The target is a type II toxin-antitoxin system mRNA interferase toxin of the RelE/StbE family, from Nitrososphaerota.

Target sequence: MEKYRIQVARRFEKDFRTLDWEMKRRADSIIRRLEAEPFIGKPLRGELKGKRSLRIGNYRIIYVIDEKNRIITLLTIRPRRTAYR

Starting nanobody, numbered sequentially like the target: QVQLVESGGGLVQAGGSLRLACIASGRTFSTTAMAWFRQAPGKEREFVAAIIWLLGSAYYGESVKGRFTISRDNAKNTVYLQMNRLKPEDTAVYFCAALTPGASVKSGNLEGAFWGQGTQVTVSS

Predicted structure:
């Protein structure tokens, strides 16, 4: 059992509940990949150093990996920043 | 591959309740998006409800919203449909489905989905 366990931060839960169903479904599918492939997200820098970003359509998921305990924590899911947002 | 067996259908009076179960066999049940559809004679198959793994999020067709509840028990590899305040219009064969990641209930793209054989629900007035 090499799969990582997914944990959901309260902010992620709040963000996720605002998504429409099709986006919720896409998020669910791609998050399933993280269990086996925790490092597919892009490492972030600066103030977000130590976190990773995984793009899903017009949104990105920010998460962290605890390799020692094999835990992924989903921190937030936010729209990509654009001029009209 | 996933095999799906529905149960719990039957005859019930209007205003009554019924609970359907869908037992899944195969790997990754707990992570698979699951749905219920129904089909009355001479009509197109209609979406009823869906549930995903993440946070147990559920989505309902407008005709059943507020009356039906979809849930899952991952320990038993089972998805349930609790149907309350049943109406004669709910009479149909109810199908359980396991959806692929690319499936969309809105667009009706259900290619690759796995289907059960269905269970009959009959609501008498």
């Amino acid at each position: 059992m090499e799969k990582y366990r997914i944990q959901v931060a309260r902010r992620f839960e709040k963000d996720f509940r605002t998504l429409d169903w099709e986006m919720k479904r896409r998020a669910d599918s791609i998050i399933r990949r993280l269990e086996a492939e925790p490092f597919i997200g892009k490492p972030l820098r600066g103030e977000l150093k130590g976190k990773r970003s995984l793009r899903i359509g017009n949104y990105r998921i920010i998460y962290v990996i605890d390799e020692k305990n094999r835990i992924i924590t989903l921190l937030t899911i936010r729209p990509r920043r654009t001029a009209y947002r | 591959q996933v095999q799906l067996v529905e149960s719990g259908g039957g005859l019930v009076q209007a205003g009554g309740s019924l609970r359907l179960a869908c037992i899944a066999s195969g790997r990754t049940f707990s992570t698979t998006a699951m749905a219920w559809f129904r089909q009355a004679p001479g009509k197109e198959r209609e979406f009823v409800a869906a549930i995903i793994w993440l946070l147990g999020s559920a989505y309902y067709g407008e005709s059943v919203k507020g009356r039906f509840t979809i849930s899952r028990d991952n320990a038993k590899n089972t998805v349930y449909l609790q149907m309350n305040r049943l109406k004669p219009e709910d009479t149909a064969v109810y199908f359980c489905a396991a959806l692929t990641p690319g499936a969309s209930v809105k667009s009706g793209n259900l290619e690759g989905a796995f289907w059960g054989q269905g269970t009959q629900v009959t609501v008498s007035s």

All structures and binding effects described here are computed, and none has been measured.

Trial 1 changes the starting nanobody, the first reference, by L to Y at position 55 in CDR2 and P to E at position 101 in CDR3. L55 rests against the target's E13 and F16, while P101 only grazes its R25 and S29. Computed binding goes down. Y55 adds target V8 to its contacts and E101 stays peripheral, but binder W53 loses target I6 and binder L54 loses target F12. The tyrosine may displace its neighbours, though the two substitutions cannot be separated.

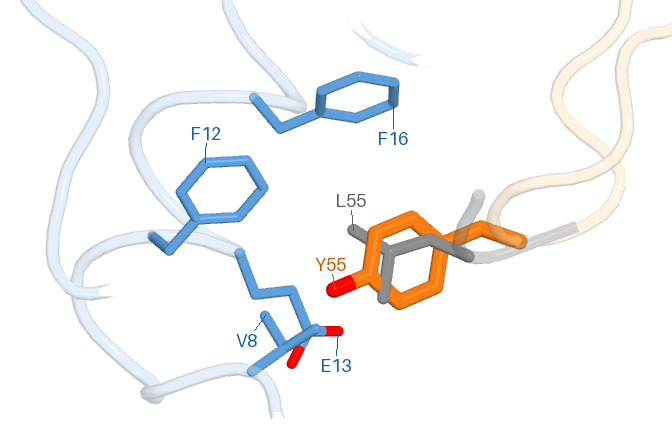
L to Y at position 55 beside target V8, F12, E13 and F16, with the old side chain gray, the new one orange and target residues blue. Each close-up shows one of several predicted models, with close polar atoms joined by dashes; the text follows the consensus of the predictions, so the two can differ.

Trial 2 substitutes Y to N at position 59, where the CDR2 tyrosine lies against target W21. Predicted affinity falls. N59 still reaches W21, and binder W53 loses target I6. A small amide probably covers the tryptophan less well than an aromatic ring.

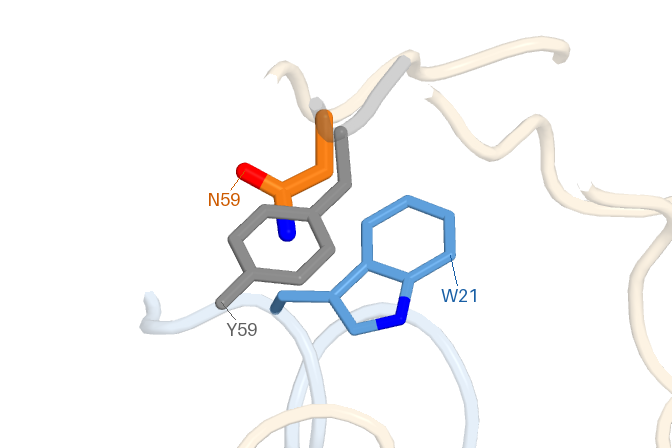
Y to N at position 59, with target W21.

In trial 3 the substitution is I to R at position 52, a CDR2 residue nestled among target F16, W21, K24 and D28. Computed binding goes down sharply, and the nanobody can no longer be placed reliably. Arginine is likely too long for this spot, and its charge would sit near target K24 and R25.

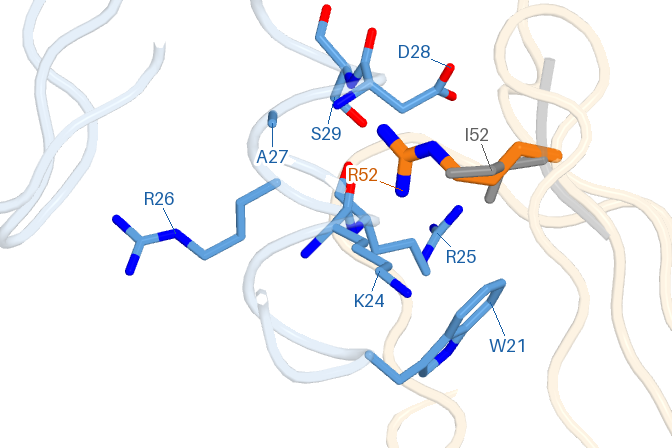
I to R at position 52, overlaid on the earlier pose, with target W21, K24, R25 and D28.

Trial 4 pairs I to T at position 52 with Y to F at position 59. Both old residues touch target W21, and I52 also meets F16, K24 and D28. Predicted affinity rises, and this design becomes the reference. T52 keeps W21 and D28, and F59 keeps W21. Binder S57 now meets target K24 and binder W53 reaches target E35, although binder L54 stops leaning on D28. A smaller, more polar residue at 52 may let the loop settle while the ring at 59 is preserved, but neither substitution is tested alone.

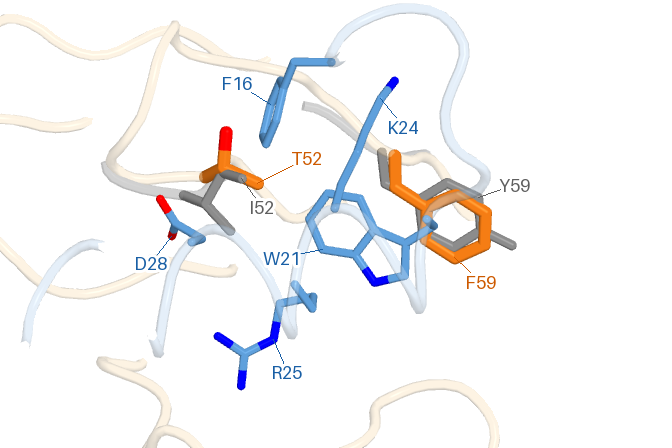
I to T at position 52 and Y to F at position 59, with target F16, W21, K24, R25 and D28.

Trial 5 makes L to N at position 54. This CDR2 leucine touches target F12, F16 and I31, and its backbone hydrogen-bonds to D28. The result is a large fall in predicted affinity. N54 adds hydrogen bonds to D28 and stays against I31, but leaves both phenylalanines, while binder W53 and L55 lose contacts too. The polar bonds apparently cannot make up for the lost hydrophobic burial.

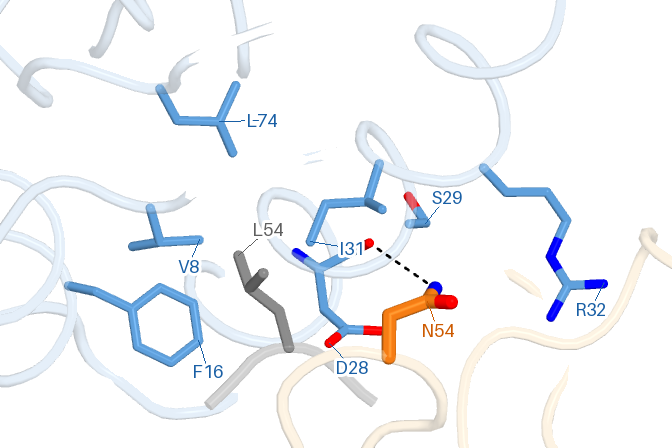
L to N at position 54, with target V8, F16, D28, I31 and R32.

Trial 6 combines T to P at position 52 with P to E at position 101. T52 sits against target W21 and D28, while P101 touches S29 and bonds to R25 through its backbone. Computed binding goes down steeply. No dependable binding geometry emerges. Proline may distort the start of CDR2, though the glutamate's share is unknown.

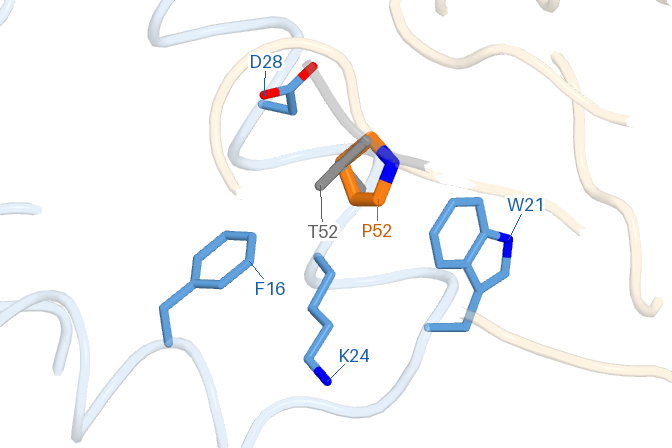
T to P at position 52, with target F16, W21, K24 and D28.

Trial 7 tests A to Y at position 103, a CDR3 residue whose backbone hydrogen-bonds to target R25. Predicted affinity falls. Y103 keeps that bond and its ring finds no new partner, so the contacts do not explain the decline.

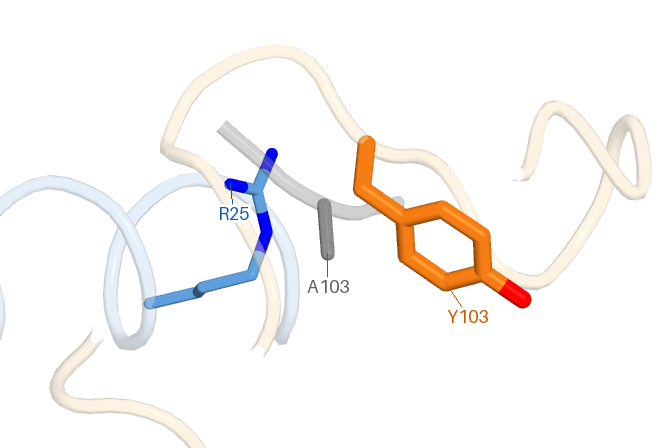
A to Y at position 103, with target R25.

Trial 8 introduces L to Y at position 54, replacing the leucine that meets target F12, F16 and I31 and bonds to D28 by its backbone. Computed binding goes down. Y54 keeps I31 and the backbone bond, but turns toward I6, R32 and E35, hydrogen-bonding to the last. Binder W53 loses its hold on target D28 and E35. The tyrosine seems to leave the phenylalanines and take over its neighbour's space.

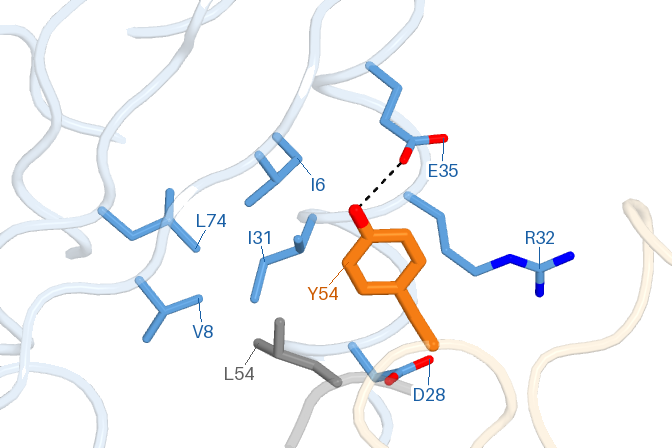
L to Y at position 54, with target I6, D28, I31, R32 and E35.

Trial 9 is A to P at position 58, a CDR2 residue that merely brushes target W21. Predicted affinity rises, making this the new reference. P58 is just as peripheral. Target R25 gains a hydrogen bond from binder T32 and loses one with the backbone of binder P101. Direct contact does not account for the gain; proline may instead steady the backbone between binder S57 and F59.

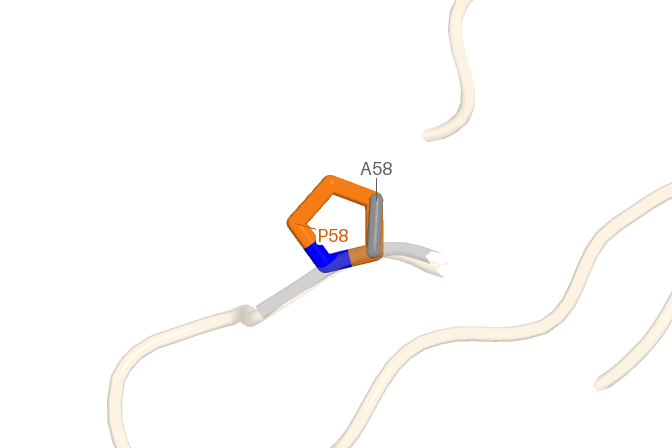
A to P at position 58, with no target residue near enough to be drawn.

Trial 10 brings together T to I at position 28 in CDR1, L to F at position 55 and P to E at position 101. T28 skims target R32, L55 touches V8, E13 and F16, and P101 touches S29. Computed binding goes up, and all three substitutions pass into the reference.

F55 lies against target V8, F16, D28 and I31 and adds a backbone hydrogen bond to D28, whereas I28 and E101 hardly reach the target. In CDR1, binder F29, T32 and A33 gain contact with target R32, R25 and W21 respectively, though T32 and W53 give up other contacts. A nonpolar ring filling the hydrophobic patch is a plausible cause, but this trial does not isolate it. Trial 1 also carried E101, which hints that tyrosine's hydroxyl is unwelcome at 55, although the rest of that design differed.

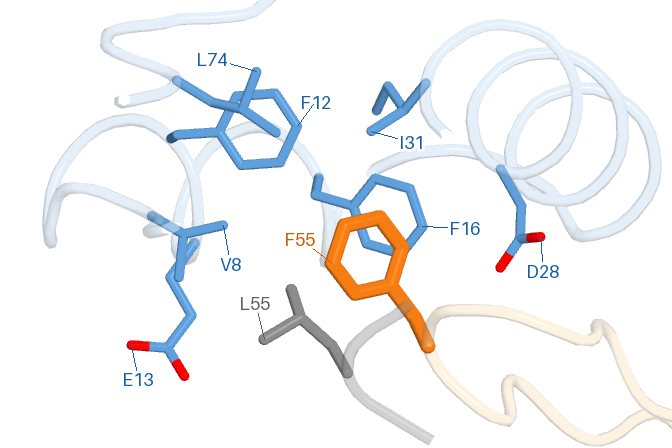
L to F at position 55, with target V8, F12, F16, D28, I31 and L74.

Trial 11 substitutes A to M at position 50, where the CDR2 alanine sits against target W21. Predicted affinity falls. M50 touches the same tryptophan, but binder S57 parts from target K24. The longer side chain probably props the loop away from the surface.

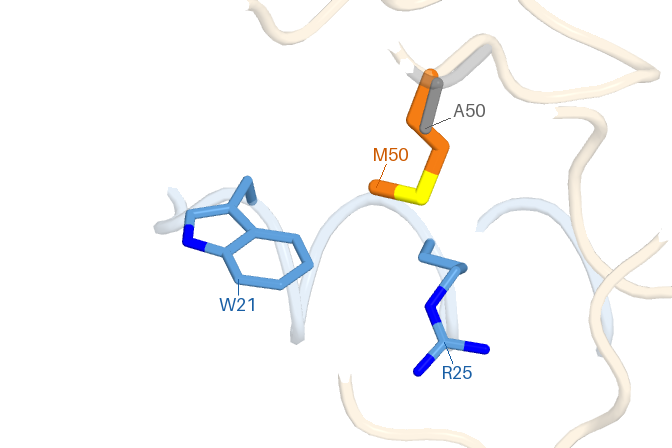
A to M at position 50, with target W21 and R25.

Trial 12 makes L to A at position 54 and F to P at position 55. In the reference, L54 touches target I31 and R32, F55 touches V8, F16, D28 and I31, and both backbones bond to D28. Computed binding goes down by a wide margin, and the position of the nanobody becomes uncertain. Together the substitutions remove much of the loop's hydrophobic bulk, and proline has no backbone NH to offer D28. Either loss could be responsible.

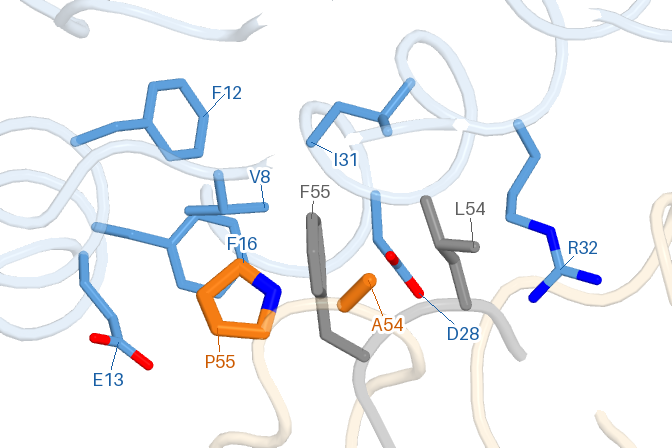
L to A at position 54 and F to P at position 55, with target V8, F12, F16, D28, I31 and R32.

Trial 13 couples F to H at position 55 with A to D at position 103. F55 covers target V8, F16, D28 and I31, and A103 bonds to R25 through its backbone. Predicted affinity falls steeply. H55 gains a side-chain hydrogen bond to D28 but loses V8 and I31, and D103 keeps only the backbone bond. As with N54, trading hydrophobic contact for a bond to D28 looks unfavorable, though the aspartate may contribute.

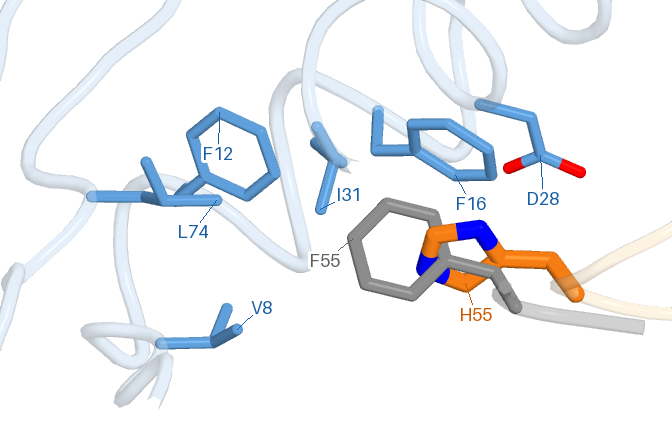
F to H at position 55, with target V8, F12, F16, D28, I31 and L74.

Trial 14 applies T to D at position 52, L to V at position 54 and F to Y at position 55. T52 now touches target W21 and R25 and hydrogen-bonds to D28, L54 meets I31 and R32, and F55 fills the patch by V8 and F16. Computed binding goes down sharply, leaving no trustworthy model of the complex. Binder D52 would face the like charge of target D28, valine has less reach, and tyrosine brings a hydroxyl to a nonpolar site. Their effects cannot be told apart.

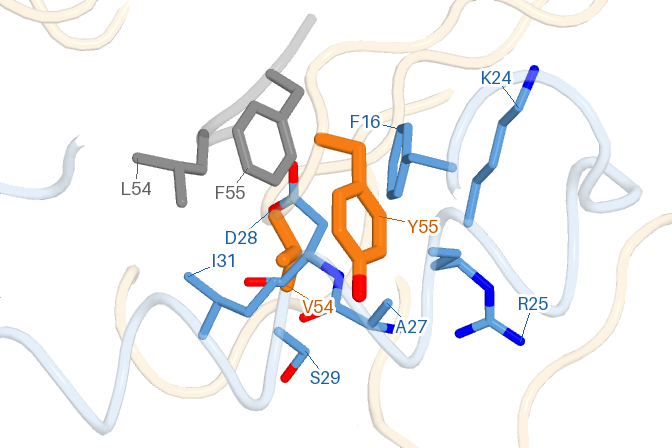
L to V at position 54 and F to Y at position 55, overlaid on the earlier pose, with target F16, K24, D28 and I31.

Trial 15 changes A to S at position 33 in CDR1, along with G to S at position 56 and P to L at position 58 in CDR2. A33 rests against target W21 and R25, while G56 and P58 only graze D28 and W21 respectively. A large fall in predicted affinity follows. The nanobody shifts: S33 hydrogen-bonds to target D28, S56 and L58 make no lasting contact, and binder T31 and T32 lose their bonds to target R32 and R25. The serine may pull CDR1 out of register, or losing glycine and proline may reshape CDR2.

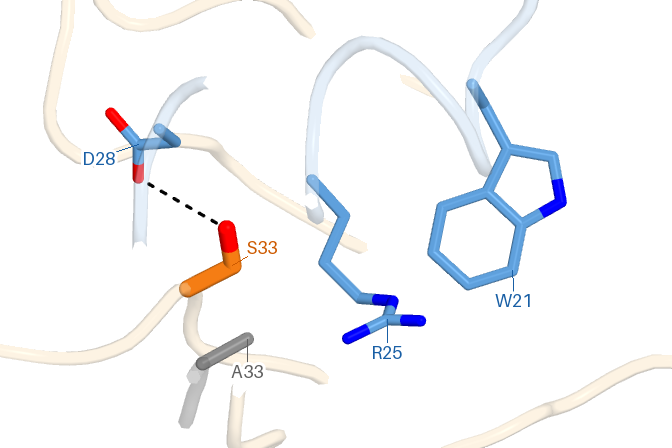
A to S at position 33, with target W21, R25 and D28.

Trial 16 tests F to W at position 55, whose ring contacts target V8, F16, D28 and I31. Computed binding goes down a long way. W55 keeps the backbone bond to D28 and extends to F12 and L74, but no longer lies against D28, and binder F29 loses target R32. Tryptophan may be too bulky for both loops to sit well, though the contacts do not fully explain so large a decline.

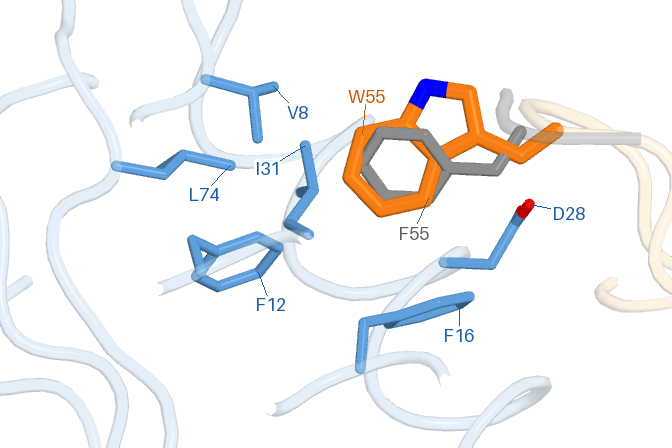
F to W at position 55, with target V8, F12, F16, D28, I31 and L74.

The best design overall is the reference from trial 10, carrying I28, T52, F55, P58, F59 and E101. Its interface is modelled with confidence, and its predicted affinity is far above that of the starting nanobody.

Final sequence: QVQLVESGGGLVQAGGSLRLACIASGRIFSTTAMAWFRQAPGKEREFVAAITWLFGSPFYGESVKGRFTISRDNAKNTVYLQMNRLKPEDTAVYFCAALTEGASVKSGNLEGAFWGQGTQVTVSS

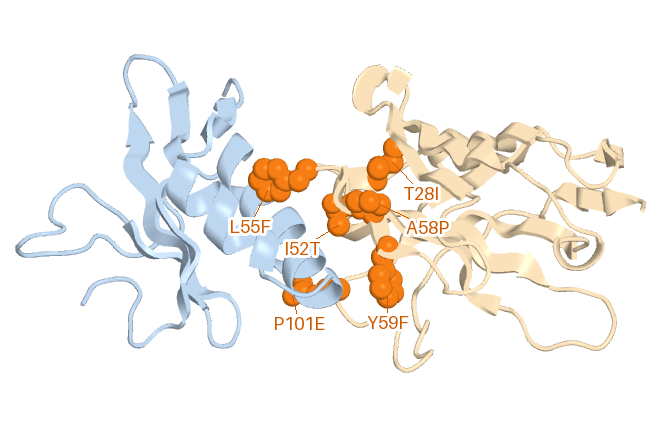
The final complex, with the target pale blue, the binder pale orange and the side chains that differ from the start as orange spheres.

The predictions favor a binder that grips the target helix running from W21 to R33 and extends CDR2 into the hydrophobic patch around target V8, F16 and I31. That patch prefers leucine at binder position 54 and phenylalanine at 55, with both backbones bonded to target D28. Designs with more polar, smaller or bulkier residues there all fare worse in the models, even when they gain hydrogen bonds.

Around target W21, the predictions favor small residues at binder positions 33 and 50 and an aromatic ring at 59, with proline at 58 as a likely backbone support. Position 52 suits a compact, neutral threonine that can bond to target D28, and designs with a charge or proline there lose a reliable pose. Target R25 is held by binder T32 and the backbones of T100 and A103, where neither tyrosine nor aspartate finds a new partner. Target R32 is held by binder F29, T31, W53 and L54. Binder I28 and E101 lie at the edge, with no separate evidence of benefit. Above all, the predictions argue against giving up hydrophobic contact for extra polar bonds, or adding bulk that disturbs neighbouring contacts.